# A nanobody against the loops of a SAF domain-containing protein

The surface covered by this nanobody, on a SAF domain-containing protein from Nocardiopsaceae, consisted mostly of loops, with a short stretch of strand and several acidic side chains. All structures and binding effects described here were predicted by computation, and none was measured.

Target sequence: MRVINLTPHEVRVVDEEARVIRTWPSAPRPARVEAARVPLRDLDGIPLMAERRTRAANLPEPRAGVWFIVSSVVSSAHPERGDLLVPSDLVRDGRGVVTACRSFVVVSDSVCGARPLPLASTAPG

Starting nanobody: QVQLQESGGGLVQAGGSLRLSCAASGSNVDMYRMTWYRQAPGKQREWVATMKPGGGTSYASSVEGRFTLSRDNAKNTVYLQMNSLKPEDTAVYYCNLSYGADIYWGQGTQVTVSS

A model of the two together, with the target as the first chain:
């Protein structure tokens, strides 16, 4: 099983004592959603802008045995994907800069589902 | 080991219909996200439609209203009903099942829409 970090920054996972559990360097081409802003008519002299977001660039197709770490914006742009990890429970330094996370979140479509098991791995004779 | 067998592709006139099938063995299809992708010559493979384990569906804007996903759990098969076909729909269509990093791909089935 592989984890590929498609965010633009190193991902560092720490435990409750701030000990490093794992790190993943950023991949060369991070996945990215771009937003375009288009001016609309003013709201009483205040400029009003529409924002459109595209699907993510540089997000590989699903691959067997691979999880991708992505931003929450990328994950939200791809509700069809169940193989995306979003860093959660963020740790910040004194300047507010994210330095680590304590967990990943993943999209789930079931209420309390058992994960499917491959028949070849779970069905001894 | 989950195995997928796609079928139902072919040549059809613009405005016509085809139904693609993705039959799974080795696990129950209703436990997976099922996604159809397509790839036209010289283009990147693109997302077409997804059915979630709970049955919810979503569609790319280019096919919404024309394509419909359905599932037959007794046959362990997911279908893509393609109506009002256009030449732009010409592509190899691929079935994908996923649950987290458990990913399975079909071999692809060719759909050709003539004008």
């Amino acid at each position: 099983m592989r984890v590929i970090n498609l965010t633009p920054h190193e991902v560092r996972v720490v435990d409750e004592e701030a000990r490093v559990i794992r790190t993943w360097p950023s991949a060369p081409r991070p996945a990215r959603v771009e937003a375009a802003r288009v001016p609309l008519r003013d709201l009483d002299g205040i400029p009003l802008m529409a924002e459109r977001r595209t699907r993510a660039a540089n997000l590989p197709e699903p691959r067997a045995g691979v999880w991708f770490i992505v931003s929450s914006v990328v994950s939200s742009a791809h509700p069809e994907r169940g193989d995306l990890l979003v860093p959660s429970d963020l740790v910040r330094d004194g300047r507010g800069v994210v330095t680590a996370c304590r967990s990943f979140v993943v999209v789930s479509d079931s209420v309390c589902g058992a994960r499917p098991l491959p028949l070849a791995s779970t069905a001894p004779g | 080991q989950v195995q997928l067998q796609e079928s139902g592709g072919g040549l059809v006139q613009a405005g016509g219909s085809l139904r693609l099938s993705c039959a799974a063995s080795g696990s129950n299809v209703d436990m997976y996200r099922m996604t159809w992708y397509r790839q036209a010559p010289g283009k990147q493979r693109e997302w077409v439609a997804t059915m979630k384990p709970g049955g919810g569906t979503s569609y790319a804007s280019s096919v919404e209203g024309r394509f419909t996903l359905s599932r037959d759990n007794a046959k362990n098969t997911v279908y893509l009903q393609m109506n009002s076909l256009k030449p732009e729909d010409t592509a190899v269509y691929y079935c994908n099942l996923s649950y987290g990093a458990d990913i399975y791909w079909g071999q692809g089935t060719q759909v050709t829409v003539s004008s």

Residues were numbered sequentially along each chain, without an antibody numbering scheme. Each step was made on, and compared with, the parent sequence, meaning the best design up to that point.

## CDR1 and CDR3 against the target loops

The first step changed S to Y at position 27 and A to L at position 101, and was far inferior by the score. Binder S27 had made no steady contact, whereas A101 had rested against target G65, V66 and W67, with a backbone hydrogen bond to G65. The variant could not be placed reliably, so its contacts were unknown.

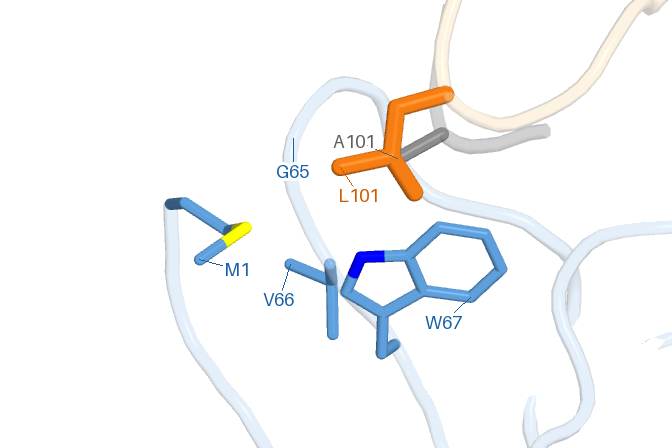
A to L at position 101 beside target G65, V66 and W67, with the old side chain gray, the new one orange and target residues blue. These views use one predicted model apiece and draw its polar contacts as dashes; some don't hold up in repeat predictions, and the text doesn't count them.

Substituting R to Y at position 33 and Y to E at position 99 also gave a much inferior score. Binder R33 had hydrogen-bonded to the backbone of target P79, lain along E80 to G82 and formed a salt bridge with D109, while Y99 had touched target R115. No dependable pose emerged, perhaps because a positive charge was removed and a negative one added near acidic residues.

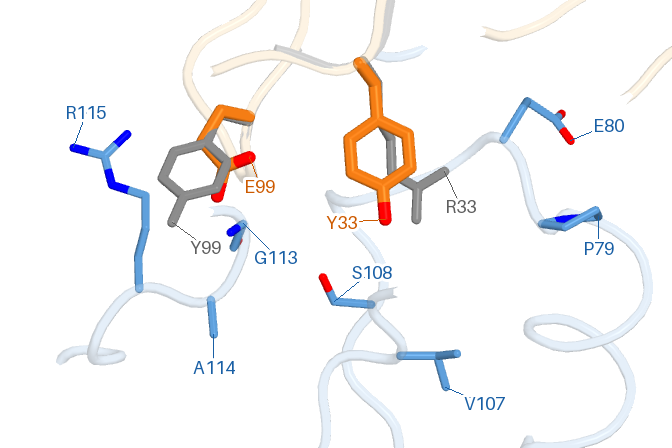
R to Y at position 33 and Y to E at position 99, with target P79, E80 and R115.

R to W at position 33, with K to Y at position 52, scored as greatly inferior. Both original side chains had met target D109. Aromatic rings could not supply their charge, and the binder's placement became uncertain.

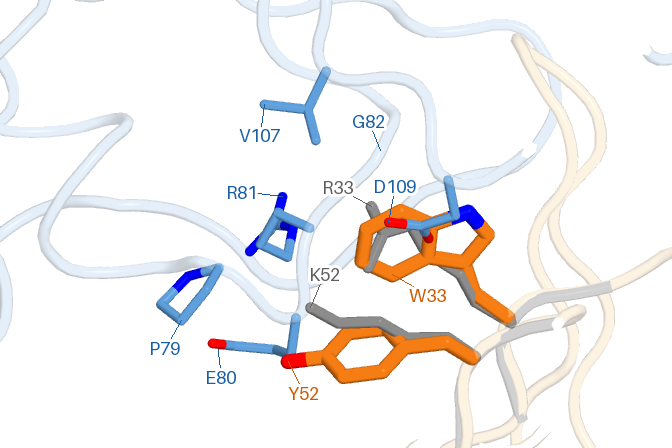
R to W at position 33 and K to Y at position 52, laid onto the parent pose near target P79, E80 and D109.

The pairing of R to N at position 33 and A to F at position 101 was inferior by a wide margin. Asparagine lacked arginine's reach and charge, and phenylalanine added bulk where alanine had met target G65 to W67. Either could have accounted for the absence of a credible pose.

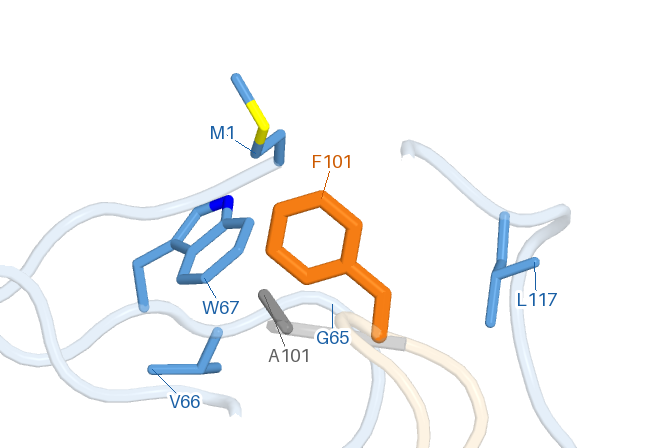
A to F at position 101, with target M1, G65, V66 and W67.

With T to V at position 50 and G to D at position 100, the score was again far inferior. Binder T50 had leaned on target E80, and G100 had only grazed W67, G82 and D83. The model found no settled arrangement, possibly because the new aspartate would have approached the like charge of target D83.

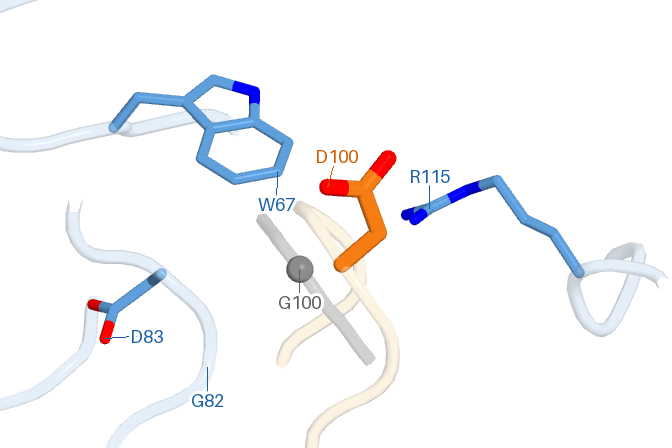
G to D at position 100, laid onto the parent pose beside target W67, G82 and D83.

## CDR2 and CDR3 on neighbouring patches

The next step combined K to R at position 52, Y to K at position 99 and I to L at position 103, and proved much inferior. The original residues had touched target D109, R115 and the P62 to A64 loop, respectively. Two of the changes were conservative, and with no trustworthy pose the loss remained unexplained.

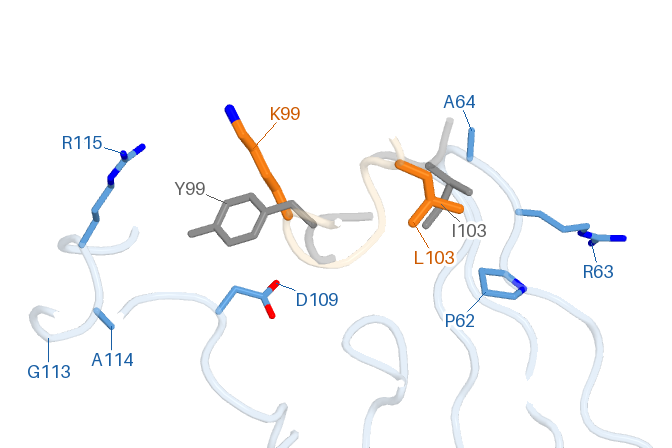
I to L at position 103 and Y to K at position 99, with target P62, R63, A64 and R115.

K to H at position 52, G to I at position 100 and I to D at position 103 together scored as far inferior. The binder could not be positioned with confidence. Among the possible causes, aspartate put a charge where isoleucine had offered a nonpolar surface to target P62 to A64.

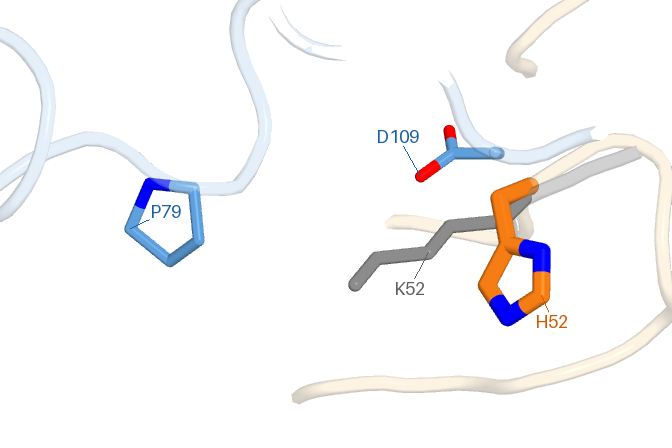
K to H at position 52, laid onto the parent pose near target P79 and D109.

V to L at position 29, S to N at position 98 and A to P at position 101 gave a superior score, and this variant became the parent sequence. Position 29 stayed out of steady contact. Binder N98 hydrogen-bonded to the backbone of target E80 and G82, which the shorter serine had not done, and P101 kept alanine's contacts while adding target M1. The pose shifted, giving binder G100 a backbone hydrogen bond to target G82 and bringing binder M31 against target R115. Proline may have stiffened CDR3 usefully, although no substitution was tested alone.

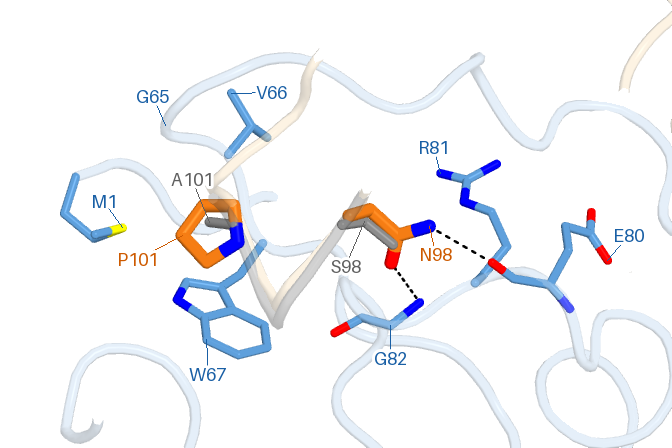
A to P at position 101 and S to N at position 98, with target M1, G65, W67, E80 and G82.

## The surface around target P79 and D109

Changing R to H at position 33 and Y to S at position 99 was inferior by the score. In the parent, R33 had hydrogen-bonded to the backbone of target P79 and V107 and covered E80 to G82, but histidine reached only E80. Serine gave up tyrosine's hydrogen bond and packing with target R115, and binder N98 lost its bond to E80. The shorter side chains apparently could not span the same distances.

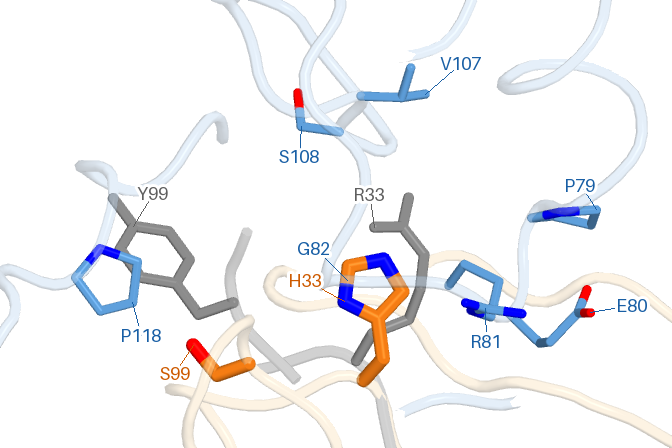
R to H at position 33 and Y to S at position 99, with target P79, E80, G82 and V107.

The variant with K to F at position 52 and G to R at position 56 was superior and replaced the parent. Binder K52 had by then only brushed target P79, whereas phenylalanine lay against P79, E80 and D109. R56 formed a salt bridge with target D109 from a previously idle position, suggesting a useful division between a ring for packing and an arginine for charge. Binder W105 also engaged target P62, while binder T35, W47 and S58 lost contacts at P79 or E80.

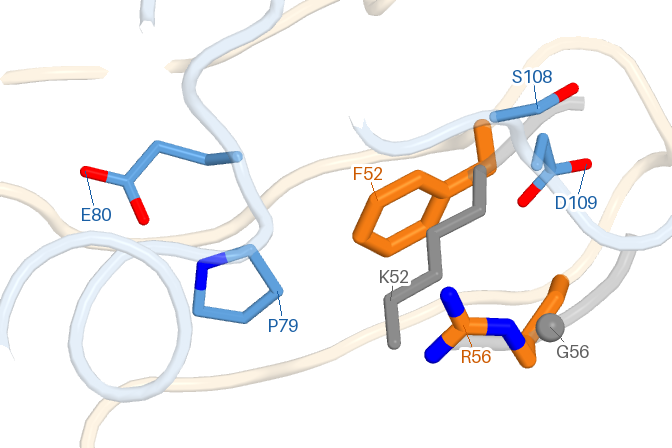
K to F at position 52 and G to R at position 56, with target P79, E80 and D109.

G to S at position 54, together with Y to R at position 99, also scored as superior and was carried forward. Where glycine had made no steady contact, S54 hydrogen-bonded to target D109 through both backbone and hydroxyl. R99 exchanged tyrosine's contacts along target R115 to P118 for packing on L119, and binder I103 gained target D83. The bonds to D109 offered a plausible, though not isolated, explanation.

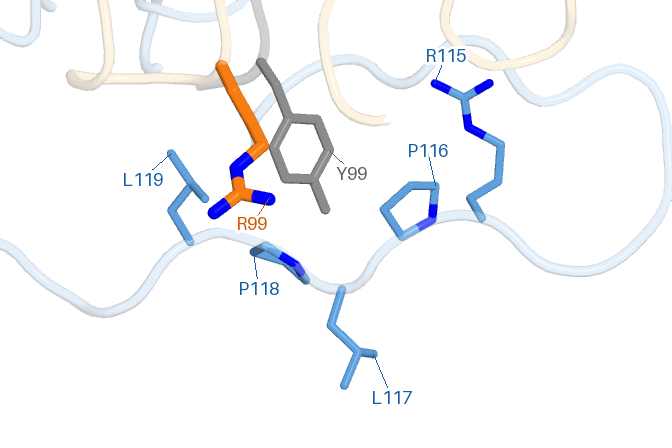
Y to R at position 99, with target R115 to L119.

A much inferior score followed R to L at position 33 and P to D at position 101. Leucine's side chain could not donate arginine's hydrogen bonds to target P79 and V107, and aspartate introduced charge where proline had met target M1 and W67. No reliable complex was obtained.

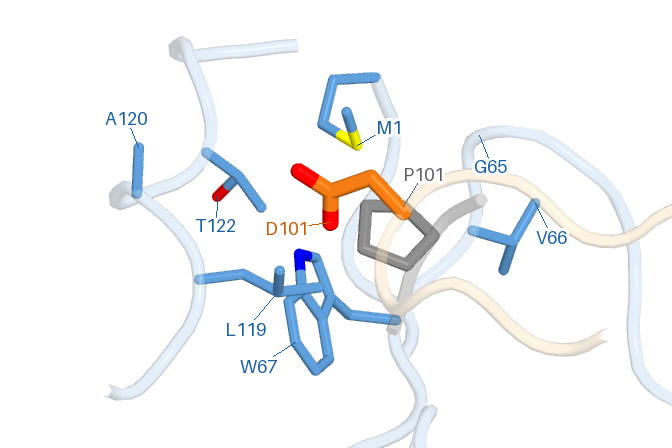
P to D at position 101, laid onto the parent pose beside target M1, G65 and W67.

## CDR3 between target G65 and G82

G to S at position 100 and I to R at position 103 left the design far inferior. Binder G100 had bonded backbone to backbone with target G82, and I103 had fitted against P62 to A64 and D83. The pose was undetermined, so crowding near G82 or repulsion from target R63 could only be conjectured.

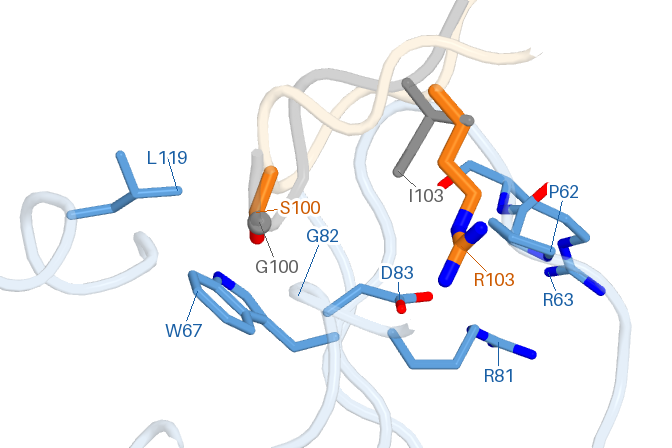
I to R at position 103 and G to S at position 100, laid onto the parent pose near target P62, R63, G82 and D83.

By the score, R to K at position 99 with P to W at position 101 was greatly inferior. Lysine lost arginine's contact with target L119. Tryptophan retained proline's partners but added none, while binder S54 and N98 lost hydrogen bonds to target D109 and D83. The larger ring may have disturbed the fit elsewhere.

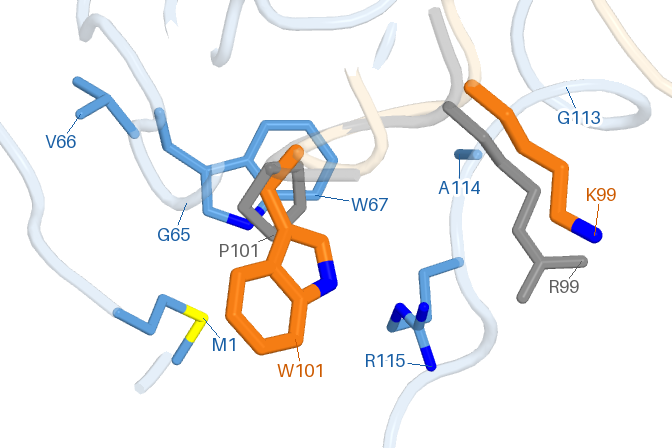
P to W at position 101 and R to K at position 99, with target M1, G65, W67 and R115.

Substituting F to E at position 52 and P to K at position 101 was likewise far inferior. Binder F52 had adjoined target P79 and D109, where glutamate would face another acid, and lysine put charge into proline's largely nonpolar site. The prediction yielded no convincing placement.

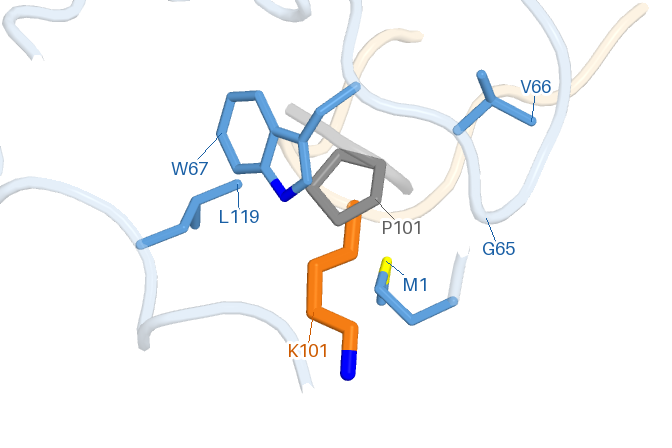
P to K at position 101, laid onto the parent pose beside target M1, G65 and W67.

N to S at position 98 and I to L at position 103 produced a markedly inferior score. Serine lost asparagine's hydrogen bonds to target G82 and D83. Leucine still covered target P62 to A64 but missed D83, and binder W105 left P62. Both the reach of the amide and the branching of isoleucine may have mattered.

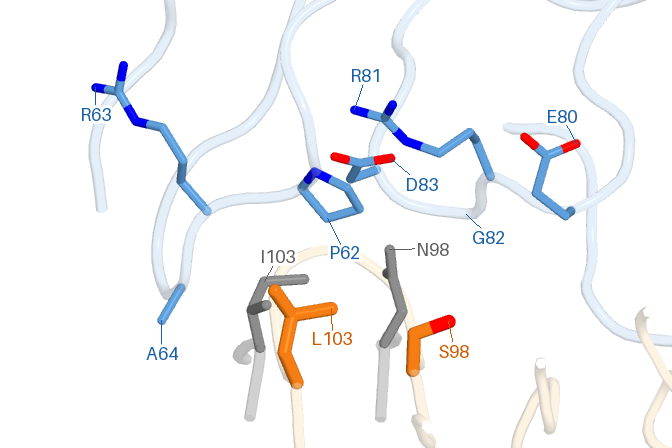
I to L at position 103 and N to S at position 98, with target P62 to A64, G82 and D83.

The combination of F to H at position 52 and G to Q at position 100 ranked as much inferior. Histidine kept phenylalanine's partners, and glutamine made new hydrogen bonds to the backbone of target R63, G65 and V66. However, the pose shifted, and binder positions 98 and 100 both lost their bonds to target G82. The new bonds seemed a poor exchange.

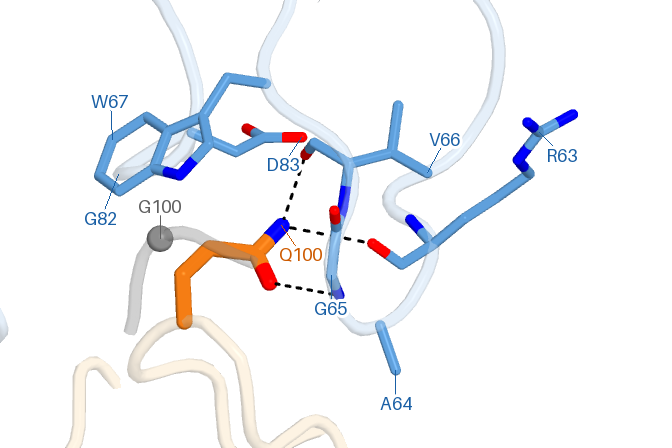
G to Q at position 100, with target R63, G65, V66, G82 and D83.

S to W at position 54, with I to M at position 103, was inferior by a large margin. Methionine preserved isoleucine's contacts, but tryptophan made no steady contact where serine had bonded to target D109. Binder R56 also lost its salt bridge and N98 its bond to target D83, suggesting that the polar network had weakened.

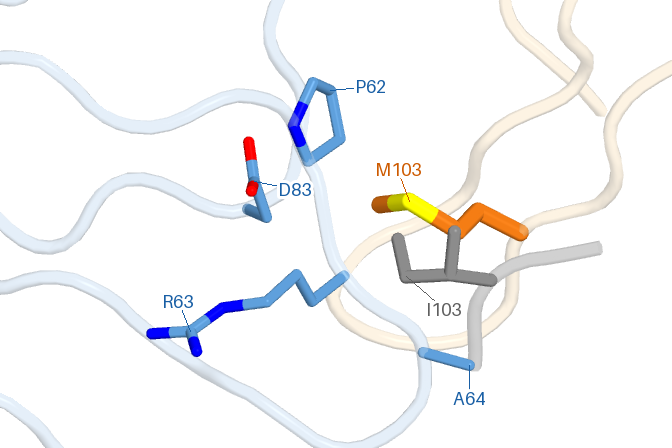
I to M at position 103, with target P62, R63, A64 and D83.

Finally, N to Y at position 96 and G to Y at position 100 scored as far inferior. Binder Y96 pressed on target P62, which asparagine had only skimmed, and Y100 hydrogen-bonded to the backbone of target R63 and V66. The binder moved, losing the backbone bond from position 100 to target G82 and the R56 salt bridge with D109. As with glutamine, filling the space beside glycine appeared to displace better interactions.

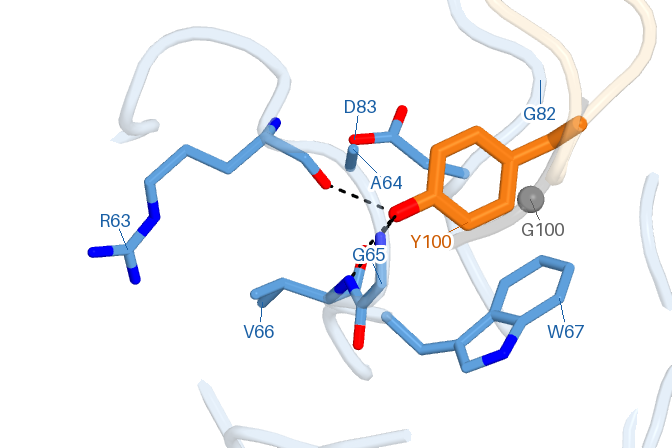
G to Y at position 100, with target R63, V66, W67, G82 and D83.

## The interface as a whole

The best design came from the eleventh step. It was far superior to the start by the score, and its interface was predicted with confidence.

Final nanobody: QVQLQESGGGLVQAGGSLRLSCAASGSNLDMYRMTWYRQAPGKQREWVATMFPSGRTSYASSVEGRFTLSRDNAKNTVYLQMNSLKPEDTAVYYCNLNRGPDIYWGQGTQVTVSS

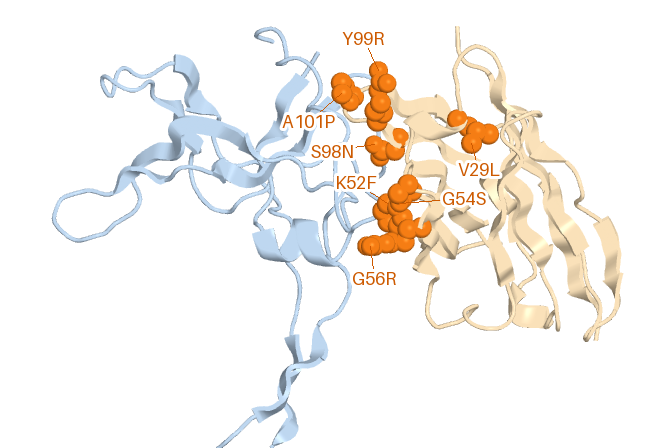
The final complex, with the target pale blue, the binder pale orange and side chains that differ from the start as orange spheres.

Because substitutions always came in groups, the preferences at individual positions remained inferences. Around target P79 and D109, the predictions favored binder R33 as a long hydrogen-bond donor, an aromatic ring at 52, a small hydroxyl at 54 and a positive charge at 56. In CDR3, they favored an amide at 98 for target G82 and D83, arginine at 99 beside L119, glycine at 100 for close backbone approach, compact proline at 101 against M1 and W67, and isoleucine at 103 along P62 to A64. Binder framework residues R45, W47 and W105 completed the interface at target E61, E80 and P62. The predictions disfavored replacing R33, adding any tested side chain at 100, placing bulk or charge at 101, and introducing acidic residues against this already acidic surface.